# Side-chain substitutions in a minibinder against YfnB

The target is the putative HAD-hydrolase YfnB from Eubacteriales, or possibly one domain of it, and the binder is a helical miniprotein of 85 residues.

Target sequence: MYDNYIFDLYGTLADIHTNEKKASLWKNMAQYMCLQGAFYEPSRLRKDYGSHIAKLRTTPETEVDLAVVIRRLYTNRSITPAPEAIAHWAMIFRTLSLGYVRLFDGAAELLQELHRRGKKVYLLSNAQRLFTEPEIRSLGIYKLFDDIFLSSDIGFCKPSANFYTALLEKHGLNPDSCVMIGNDWQADAWGAHNCGIASMYIRTEQSPKEEGPLPSDCKRLDSLWDVLAG

Starting binder sequence: MRRRRRLTRRERRQLLQQVAFAEEAIRALEELFRERRRRRNPDSEPEFDQFKRLARNILQELRDRFPDSDRFRREVDRILRFVDE

Structure prediction before any mutation:
Amino acid sequence: MYDNYIFDLYGTLADIHTNEKKASLWKNMAQYMCLQGAFYEPSRLRKDYGSHIAKLRTTPETEVDLAVVIRRLYTNRSITPAPEAIAHWAMIFRTLSLGYVRLFDGAAELLQELHRRGKKVYLLSNAQRLFTEPEIRSLGIYKLFDDIFLSSDIGFCKPSANFYTALLEKHGLNPDSCVMIGNDWQADAWGAHNCGIASMYIRTEQSPKEEGPLPSDCKRLDSLWDVLAG
Amino acid sequence: MRRRRRLTRRERRQLLQQVAFAEEAIRALEELFRERRRRRNPDSEPEFDQFKRLARNILQELRDRFPDSDRFRREVDRILRFVDE
Repeated sequence: MYDNYIFDLYGTLADIHTNEKKASLWKNMAQYMCLQGAFYEPSRLRKDYGSHIAKLRTTPETEVDLAVVIRRLYTNRSITPAPEAIAHWAMIFRTLSLGYVRLFDGAAELLQELHRRGKKVYLLSNAQRLFTEPEIRSLGIYKLFDDIFLSSDIGFCKPSANFYTALLEKHGLNPDSCVMIGNDWQADAWGAHNCGIASMYIRTEQSPKEEGPLPSDCKRLDSLWDVLAG
Repeated sequence: MRRRRRLTRRERRQLLQQVAFAEEAIRALEELFRERRRRRNPDSEPEFDQFKRLARNILQELRDRFPDSDRFRREVDRILRFVDE
């Protein structure tokens, strides 16, 4: 048994589908920005969005904070966005691009049961706070985490040790008291292992292909409920 | 055609979760619209009319995404009526 349970989000606790390629999305976002004085053709907006992300992603483990990208889209048109304008852009963009987001069966109940047993529960997700915080609030699981670590806040994504270490150091955690639960054999299982953290691995449709063995301290799960079996 | 069939318990739970995300977006849009209405003047009237049309288009697209949520559709319709004032 462990004292500290660290969870991945998308593909582990929550199923998600988005489509950022829809022409209507980029038309709506371009019109929205033009009415704020930041003039874009839709195809140019899409191109600049992708280009700014690519330029800021200097290594494979770099996580780009989309707030920086969105701000740059405005300032490249000589508009300084109001503080809340970036969050509004992200909410509109994400809602229009989202097909669905939903909890996997038993996800909320598992987090509640861990708390009932006196365990600490953390989120460690390769994700954007601009999108993910509203989503986990709406899914009803925001308050079920003792703390939430998103790669956009840290600048590094899993499997980077810098991201795992940010959590361990902030809460003074002994790696031996922790377990990482996730659906990605490299980002979650090996990322945890390389920081001295055991893992529980569950394959879902979103899991990348396994191209090598799991770490020796990784347990395969058939369902999220198996986390409680230890 | 089939959008009015009875939802399973799981489908209903998923719908409620998706609707919650969309409610955040329409509230953000409503707040932006209220701010622009308060600040409009004769010189900005054409820009305000364009913003009204954009707001209607976005709200209608979101309304069409959730045909089985009477609560969400009522909230969108409330905002649309406010936009049309």

The site is a largely helical surface bordered by a strand. Helix 1 of the binder runs from target Asp105 and Arg102, past Pro134, Glu135 and Ser138, to a mostly nonpolar patch of His88, Met91, Ile92 and Thr95, and on to Tyr32 and Leu35. Helix 2 lies against target Gln31, Leu35, Thr95 and Leu96.

All structures and binding effects described here come from computation rather than measurement. Each mutant is built from, and compared with, the parent sequence, meaning the best design up to that point.

## Ala22Gln/Leu32Val

The modelled interface after Ala22Gln/Leu32Val is plausibly less stable. In helix 1 of the parent, Ala22 only grazes target Thr95, while Leu32 rests on target Tyr32. The mutant has no reliable bound structure. Valine may be too short to reach the ring, or glutamine too long and polar beside Thr95, but the effects cannot be separated. The parent is retained.

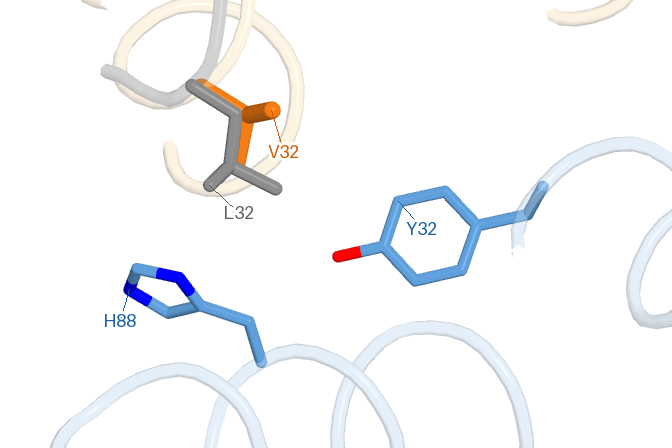
Leu32Val near target Tyr32 and His88, overlaid on the parent's pose, with the old side chain gray, the new one orange and target residues blue. Dashes in these pictures mark polar contacts in a single prediction; the text counts only contacts that most of the models share.

## Glu61Tyr

With Glu61Tyr, the binder is expected to bind less tightly. Glu61, in helix 2, makes only marginal contact with target Ser24, Asn28 and Leu96. The mutant cannot be placed with confidence, and it is discarded. This partly polar edge of the site probably suits a flexible carboxylate better than a bulky aromatic ring.

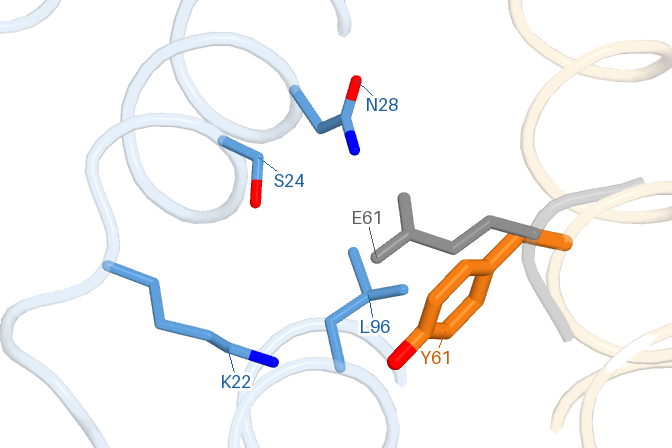
Glu61Tyr with target Lys22, Ser24, Asn28 and Leu96.

## Arg36Pro

Under Arg36Pro, the interface is predicted to become weaker. Arg36 in helix 1 forms a hydrogen bond to the backbone of target Leu35. Proline cannot donate such a bond and also disrupts helices, either of which could explain why no dependable complex emerges. Arginine stays.

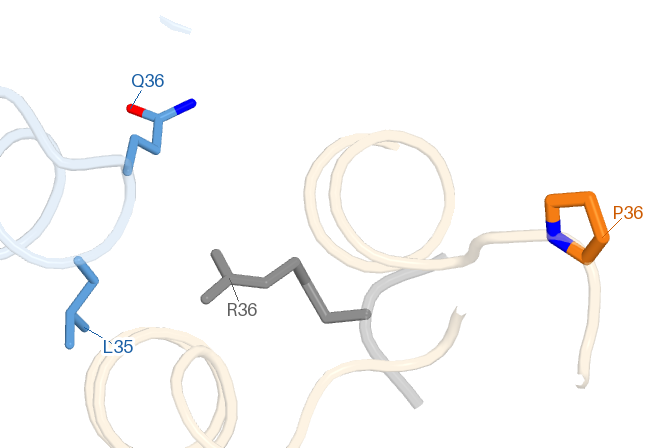
Arg36Pro beside target Leu35 and Gln36, overlaid on the parent's pose.

## Leu29Lys

Once Leu29Lys is introduced, the computed interaction weakens. Leu29 in helix 1 lies against target Ile92, whereas the mutant's position on the target is uncertain. Lysine would bring a charge into a hydrophobic contact, presumably at the cost of shedding its water. The substitution is not kept.

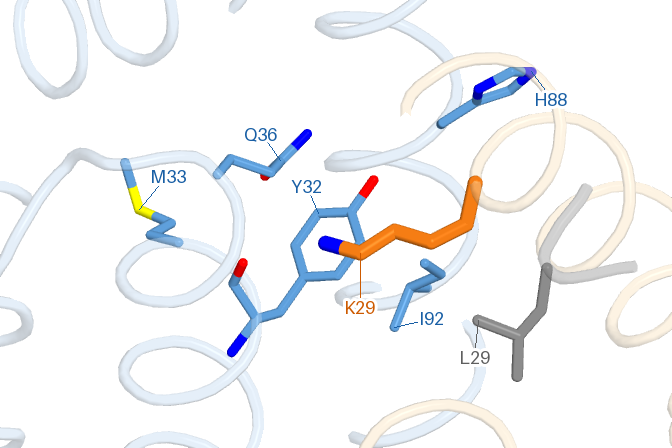
Leu29Lys among target Tyr32, Met33, Gln36, His88 and Ile92, overlaid on the parent's pose.

## Glu24Gln/Leu62Ile

The predicted interface after Glu24Gln/Leu62Ile is much more stable, and this mutant becomes the parent. Binder residue 24, in helix 1, touches target Met91 both before and after. In helix 2, Leu62 contacts target Thr95 and Leu96, while Ile62 keeps only Thr95. These contacts do not account for so large a gain. Removing a negative charge beside nonpolar Met91 may help, but neither substitution is examined alone.

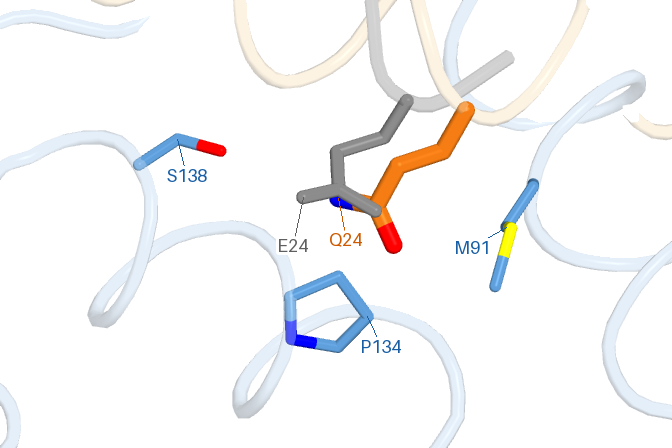
Glu24Gln with target Met91, Pro134 and Ser138.

## Ala25Leu

With Ala25Leu, the binder is expected to bind far less tightly. Ala25 in helix 1 sits against target Ile92 and Thr95, and its replacement leaves no credible binding arrangement. The helix seems to approach so closely here that a methyl group fits and a leucine does not, despite the favorable hydrophobic chemistry. Alanine is retained.

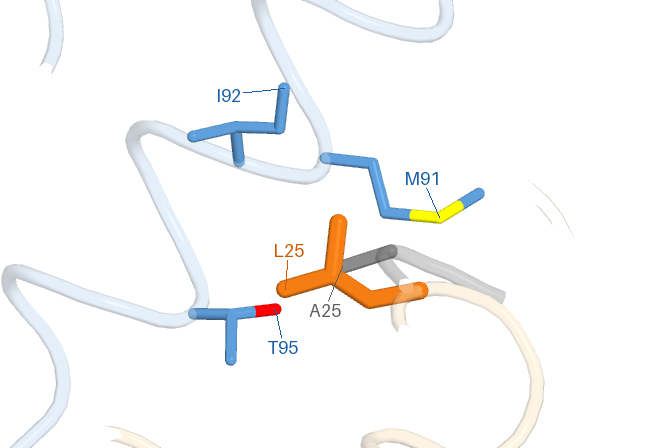
Ala25Leu facing target Met91, Ile92 and Thr95.

## Leu32Ile/Arg65Glu

Under Leu32Ile/Arg65Glu, the modelled interface becomes weaker. Binder Leu32 reaches target Tyr32, Leu35 and Gln36, whereas Ile32 keeps Tyr32 and exchanges the others for His88. Arg65 in helix 2 hydrogen bonds to the backbone of target Thr95 and Leu98, although it lies near the like charge of target Lys22. Glu65 removes that repulsion but makes no lasting contact.

Neighboring contacts also shift: binder Gln24 gains a hydrogen bond to the backbone of target Pro134, for example, while binder Ala25 loses target Ile92. The arginine's hydrogen bonds may be worth more than the repulsion costs, though Ile32 could also be responsible. Both substitutions are dropped.

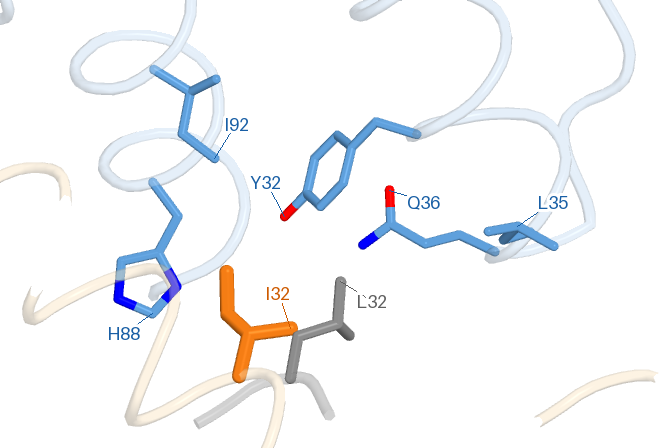
Leu32Ile with target Tyr32, Leu35, Gln36, His88 and Ile92.

## Ala28Ile

Once Ala28Ile is introduced, the predicted interaction strengthens. Ala28 in helix 1 touches only target His88, but isoleucine extends to Met91 and Ile92 as well, while binder Ala25 loses its contact with Ile92. Position 28, one turn beyond the crowded position 25, apparently has space that a larger hydrophobic group can fill. Ile28 enters the parent sequence.

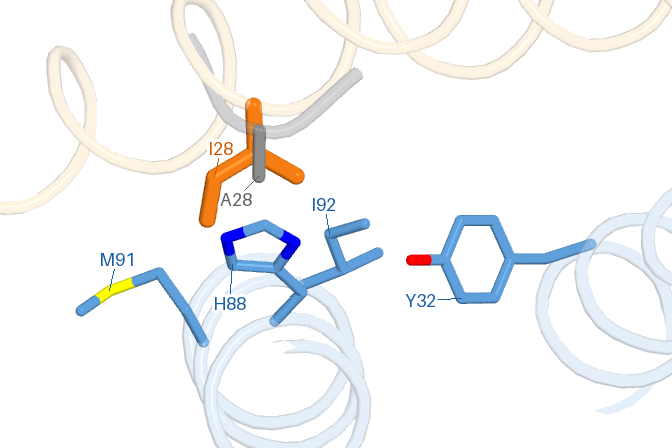
Ala28Ile with target Tyr32, His88, Met91 and Ile92.

## Ala22Val

The computed interface after Ala22Val is plausibly more stable. Valine turns alanine's glancing contact with target Thr95 into proper packing, although binder Glu61 loses touch with target Leu96. A compact nonpolar group seems to close a small gap here. The earlier glutamine, tested only alongside Leu32Val, is both longer and polar. Val22 is carried forward.

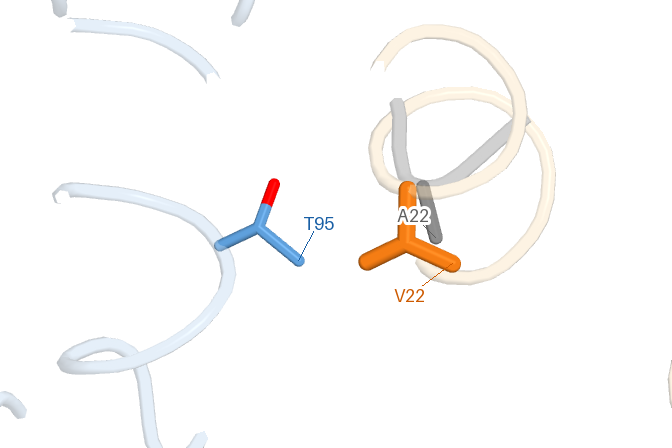
Ala22Val beside target Thr95.

## Gln18Glu/Phe21Leu

With Gln18Glu/Phe21Leu, the binder is expected to bind more tightly. In helix 1, Gln18 lies against target Tyr100, whereas Glu18 forms a salt bridge with target Arg102. Phe21 spreads across target Met91, Arg94, Thr95, Leu98, Pro134 and Glu135, while the smaller Leu21 touches just Pro134, Glu135 and Ser138. Binder Arg10 and Gln17 also gain packing against target Asp105 and Ser138, respectively.

The new charge pair and an easier seating of the helix may both contribute, but this mutant cannot distinguish them. Both substitutions join the parent.

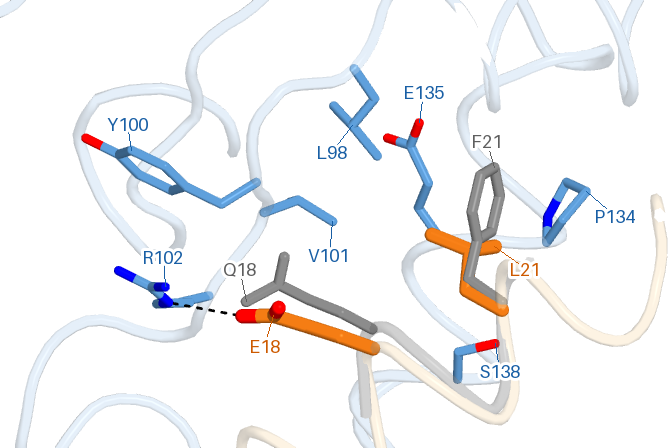
Gln18Glu/Phe21Leu with target Leu98, Tyr100, Arg102, Pro134, Glu135 and Ser138.

## Ile28Thr/Ile58Asn

Under Ile28Thr/Ile58Asn, the interface is predicted to become much weaker. Binder Ile28 covers target His88, Met91 and Ile92, and Ile58 in helix 2 meets target Asn28 and Leu96. The mutant yields no trustworthy complex, probably because polar groups replace hydrophobic packing on both helices at once. The share of each is unknown, and both isoleucines remain.

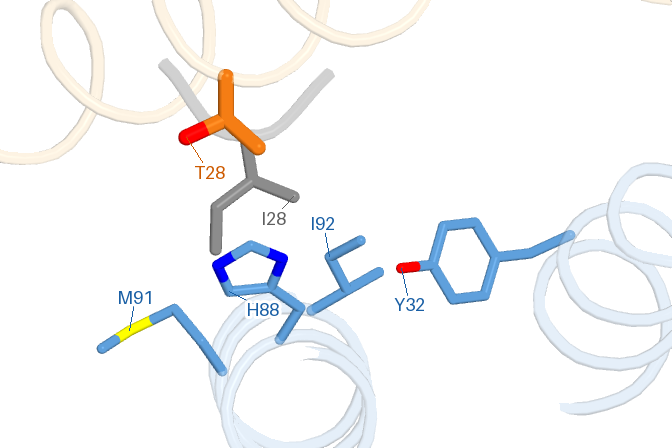
Ile28Thr near target Tyr32, His88, Met91 and Ile92, overlaid on the parent's pose.

## Glu18Val/Ala25Leu

Once Glu18Val/Ala25Leu is introduced, the modelled interaction weakens sharply. Valine cannot reproduce the salt bridge from binder Glu18 to target Arg102, and leucine again replaces the alanine facing target Thr95. No bound structure is well supported, and the parent stands. Since Ala25Leu alone is already severely unfavorable, this mutant says little about position 18.

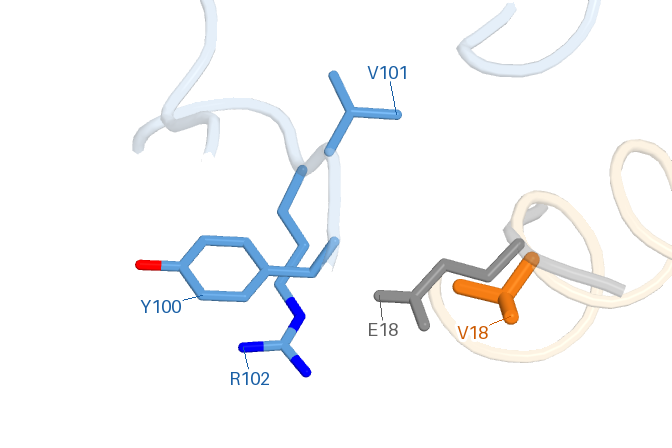
Glu18Val beside target Tyr100, Val101 and Arg102, overlaid on the parent's pose.

## Gln24Leu/Leu54Met

The predicted interface after Gln24Leu/Leu54Met is far less stable. Binder Gln24 lies on target Met91, and Leu54 in helix 2 nestles among target Asn28, Gln31, Tyr32 and Leu35. The mutant's placement is unresolved, so its contacts offer no explanation. Position 24 may need a polar tip as well as neutrality, or flexible methionine may fit less well than branched leucine. Neither substitution is adopted.

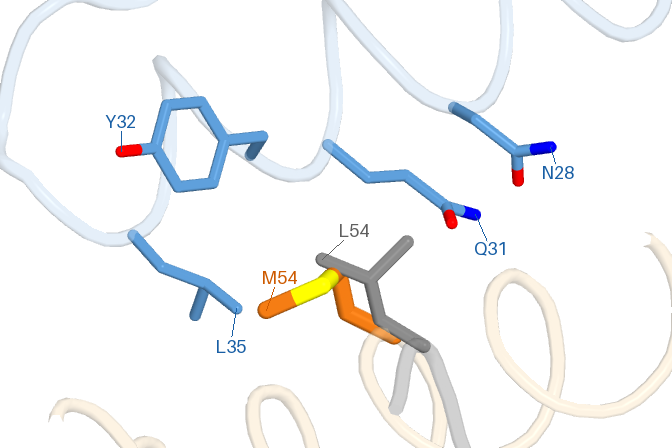
Leu54Met with target Asn28, Gln31, Tyr32 and Leu35.

## Gln14Phe/Glu47Gly

With Gln14Phe/Glu47Gly, the binder is expected to bind much less tightly. Gln14 in helix 1 rests against target Arg102, while Glu47 in helix 2 merely brushes target Leu35. The mutant finds no convincing orientation and is set aside. Phenylalanine could crowd the arginine that pairs with binder Glu18, and glycine could loosen helix 2, but neither explanation is tested separately.

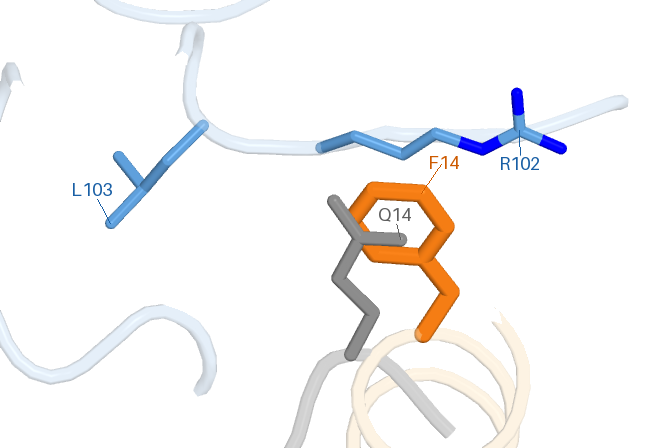
Gln14Phe with target Arg102 and Leu103.

## Glu85Ala

Under Glu85Ala, the computed interface becomes neither appreciably stronger nor weaker. The binder's C-terminal residue lies in a loop and makes no persistent target contact as either amino acid, which is consistent with this indifference. The parent sequence is unchanged.

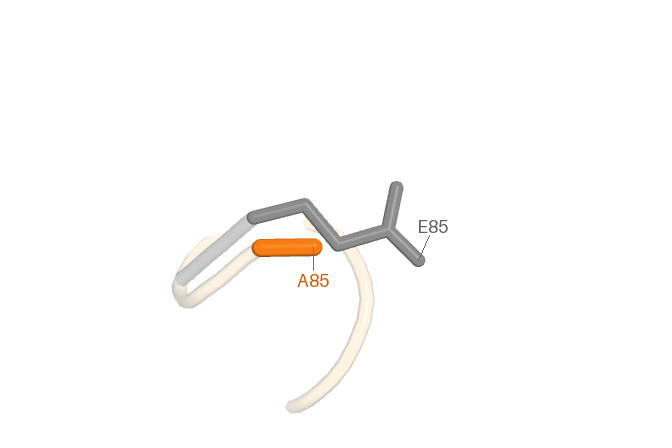
Glu85Ala, with no target residue near enough to be drawn.

## Arg27Asp/Glu30Leu

Once Arg27Asp/Glu30Leu is introduced, the predicted interaction strengthens, and the mutant becomes the parent. Neither of these helix 1 positions holds a steady contact with the target before or after. Elsewhere, binder Glu61 gains a hydrogen bond to target Ser24, and binder Ile28 loses contact with target Ile92. Direct contacts leave the gain unexplained, though the substitutions may alter the binder's own packing or charge distribution.

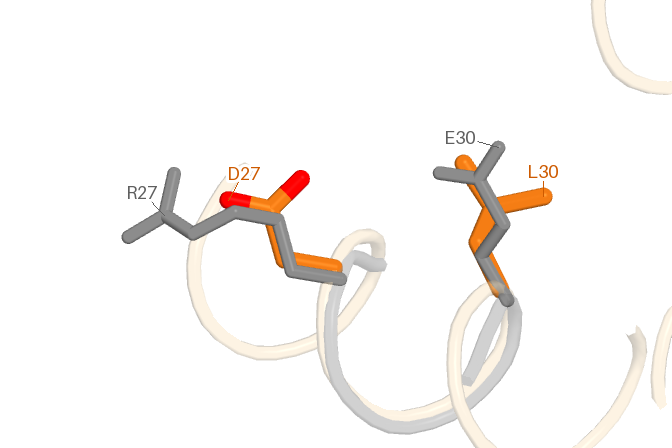
Arg27Asp/Glu30Leu, with no target residue near enough to be drawn.

## Leu21Phe/Asp68Glu

The modelled interface after Leu21Phe/Asp68Glu is plausibly less stable. The restored phenylalanine keeps target Pro134 and Glu135, gives up Ser138, and regains Met91, Arg94, Thr95 and Leu98. Binder residue 68, in a loop, has no stable target contact in either form. Position 21 is therefore the likelier cause, though it is not isolated, which suggests that touching more residues need not mean fitting better. The parent is kept.

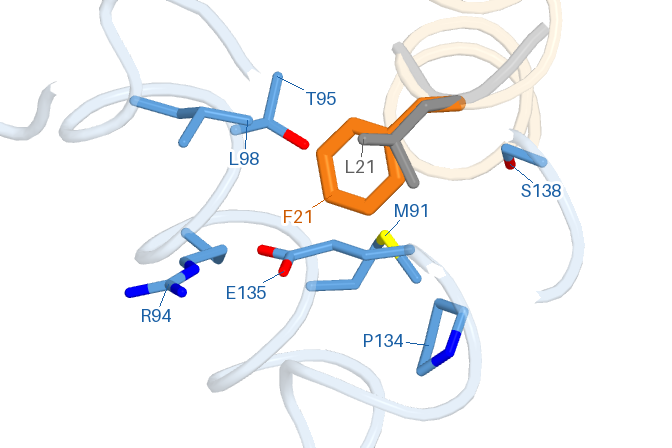
Leu21Phe with target Met91, Arg94, Thr95, Leu98, Pro134, Glu135 and Ser138.

## The resulting design

The best design carries Gln18Glu/Phe21Leu/Ala22Val/Glu24Gln/Arg27Asp/Ala28Ile/Glu30Leu/Leu62Ile. It is predicted to bind far better than the starting sequence, and its interface is modelled with confidence.

Final binder sequence: MRRRRRLTRRERRQLLQEVALVEQAIDILLELFRERRRRRNPDSEPEFDQFKRLARNILQEIRDRFPDSDRFRREVDRILRFVDE

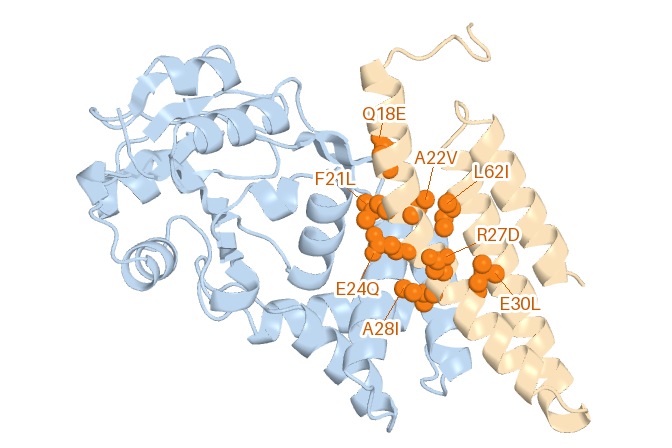
The final complex, with the target pale blue, the binder pale orange and the side chains that differ from the start shown as orange spheres.

## What the target asks of a binder

The predictions favor a hydrophobic center with side chains matched to the available space. On binder helix 1, this means valine at 22 and alanine at 25 against target Thr95, isoleucine at 28 against target His88 and Met91, and a nonpolar residue at 29. Paired substitutions lend more tentative support to Leu21 by target Pro134 and Leu32 on target Tyr32. On helix 2, Phe51, Leu54, Ile58 and Ile62 cover the surface from target Leu35 to Thr95, although none is varied alone.

Around this center, the favored design places complementary polar groups. Binder Arg10 and Glu18 form salt bridges with target Asp105 and Arg102, and neutral Gln24 hydrogen bonds to target Ser138. Binder Glu61 pairs with target Lys22 and hydrogen bonds to Ser24 and Asn28. Binder Arg36 engages the target backbone at Leu35, as Arg65 does at Thr95 and Leu98.

The predictions argue most directly against bulk at binder position 25, lysine at 29, proline at 36 and tyrosine at 61. They also disfavor making positions 28 and 58 polar together, and suggest that added hydrophobicity helps chiefly where the target leaves room for it.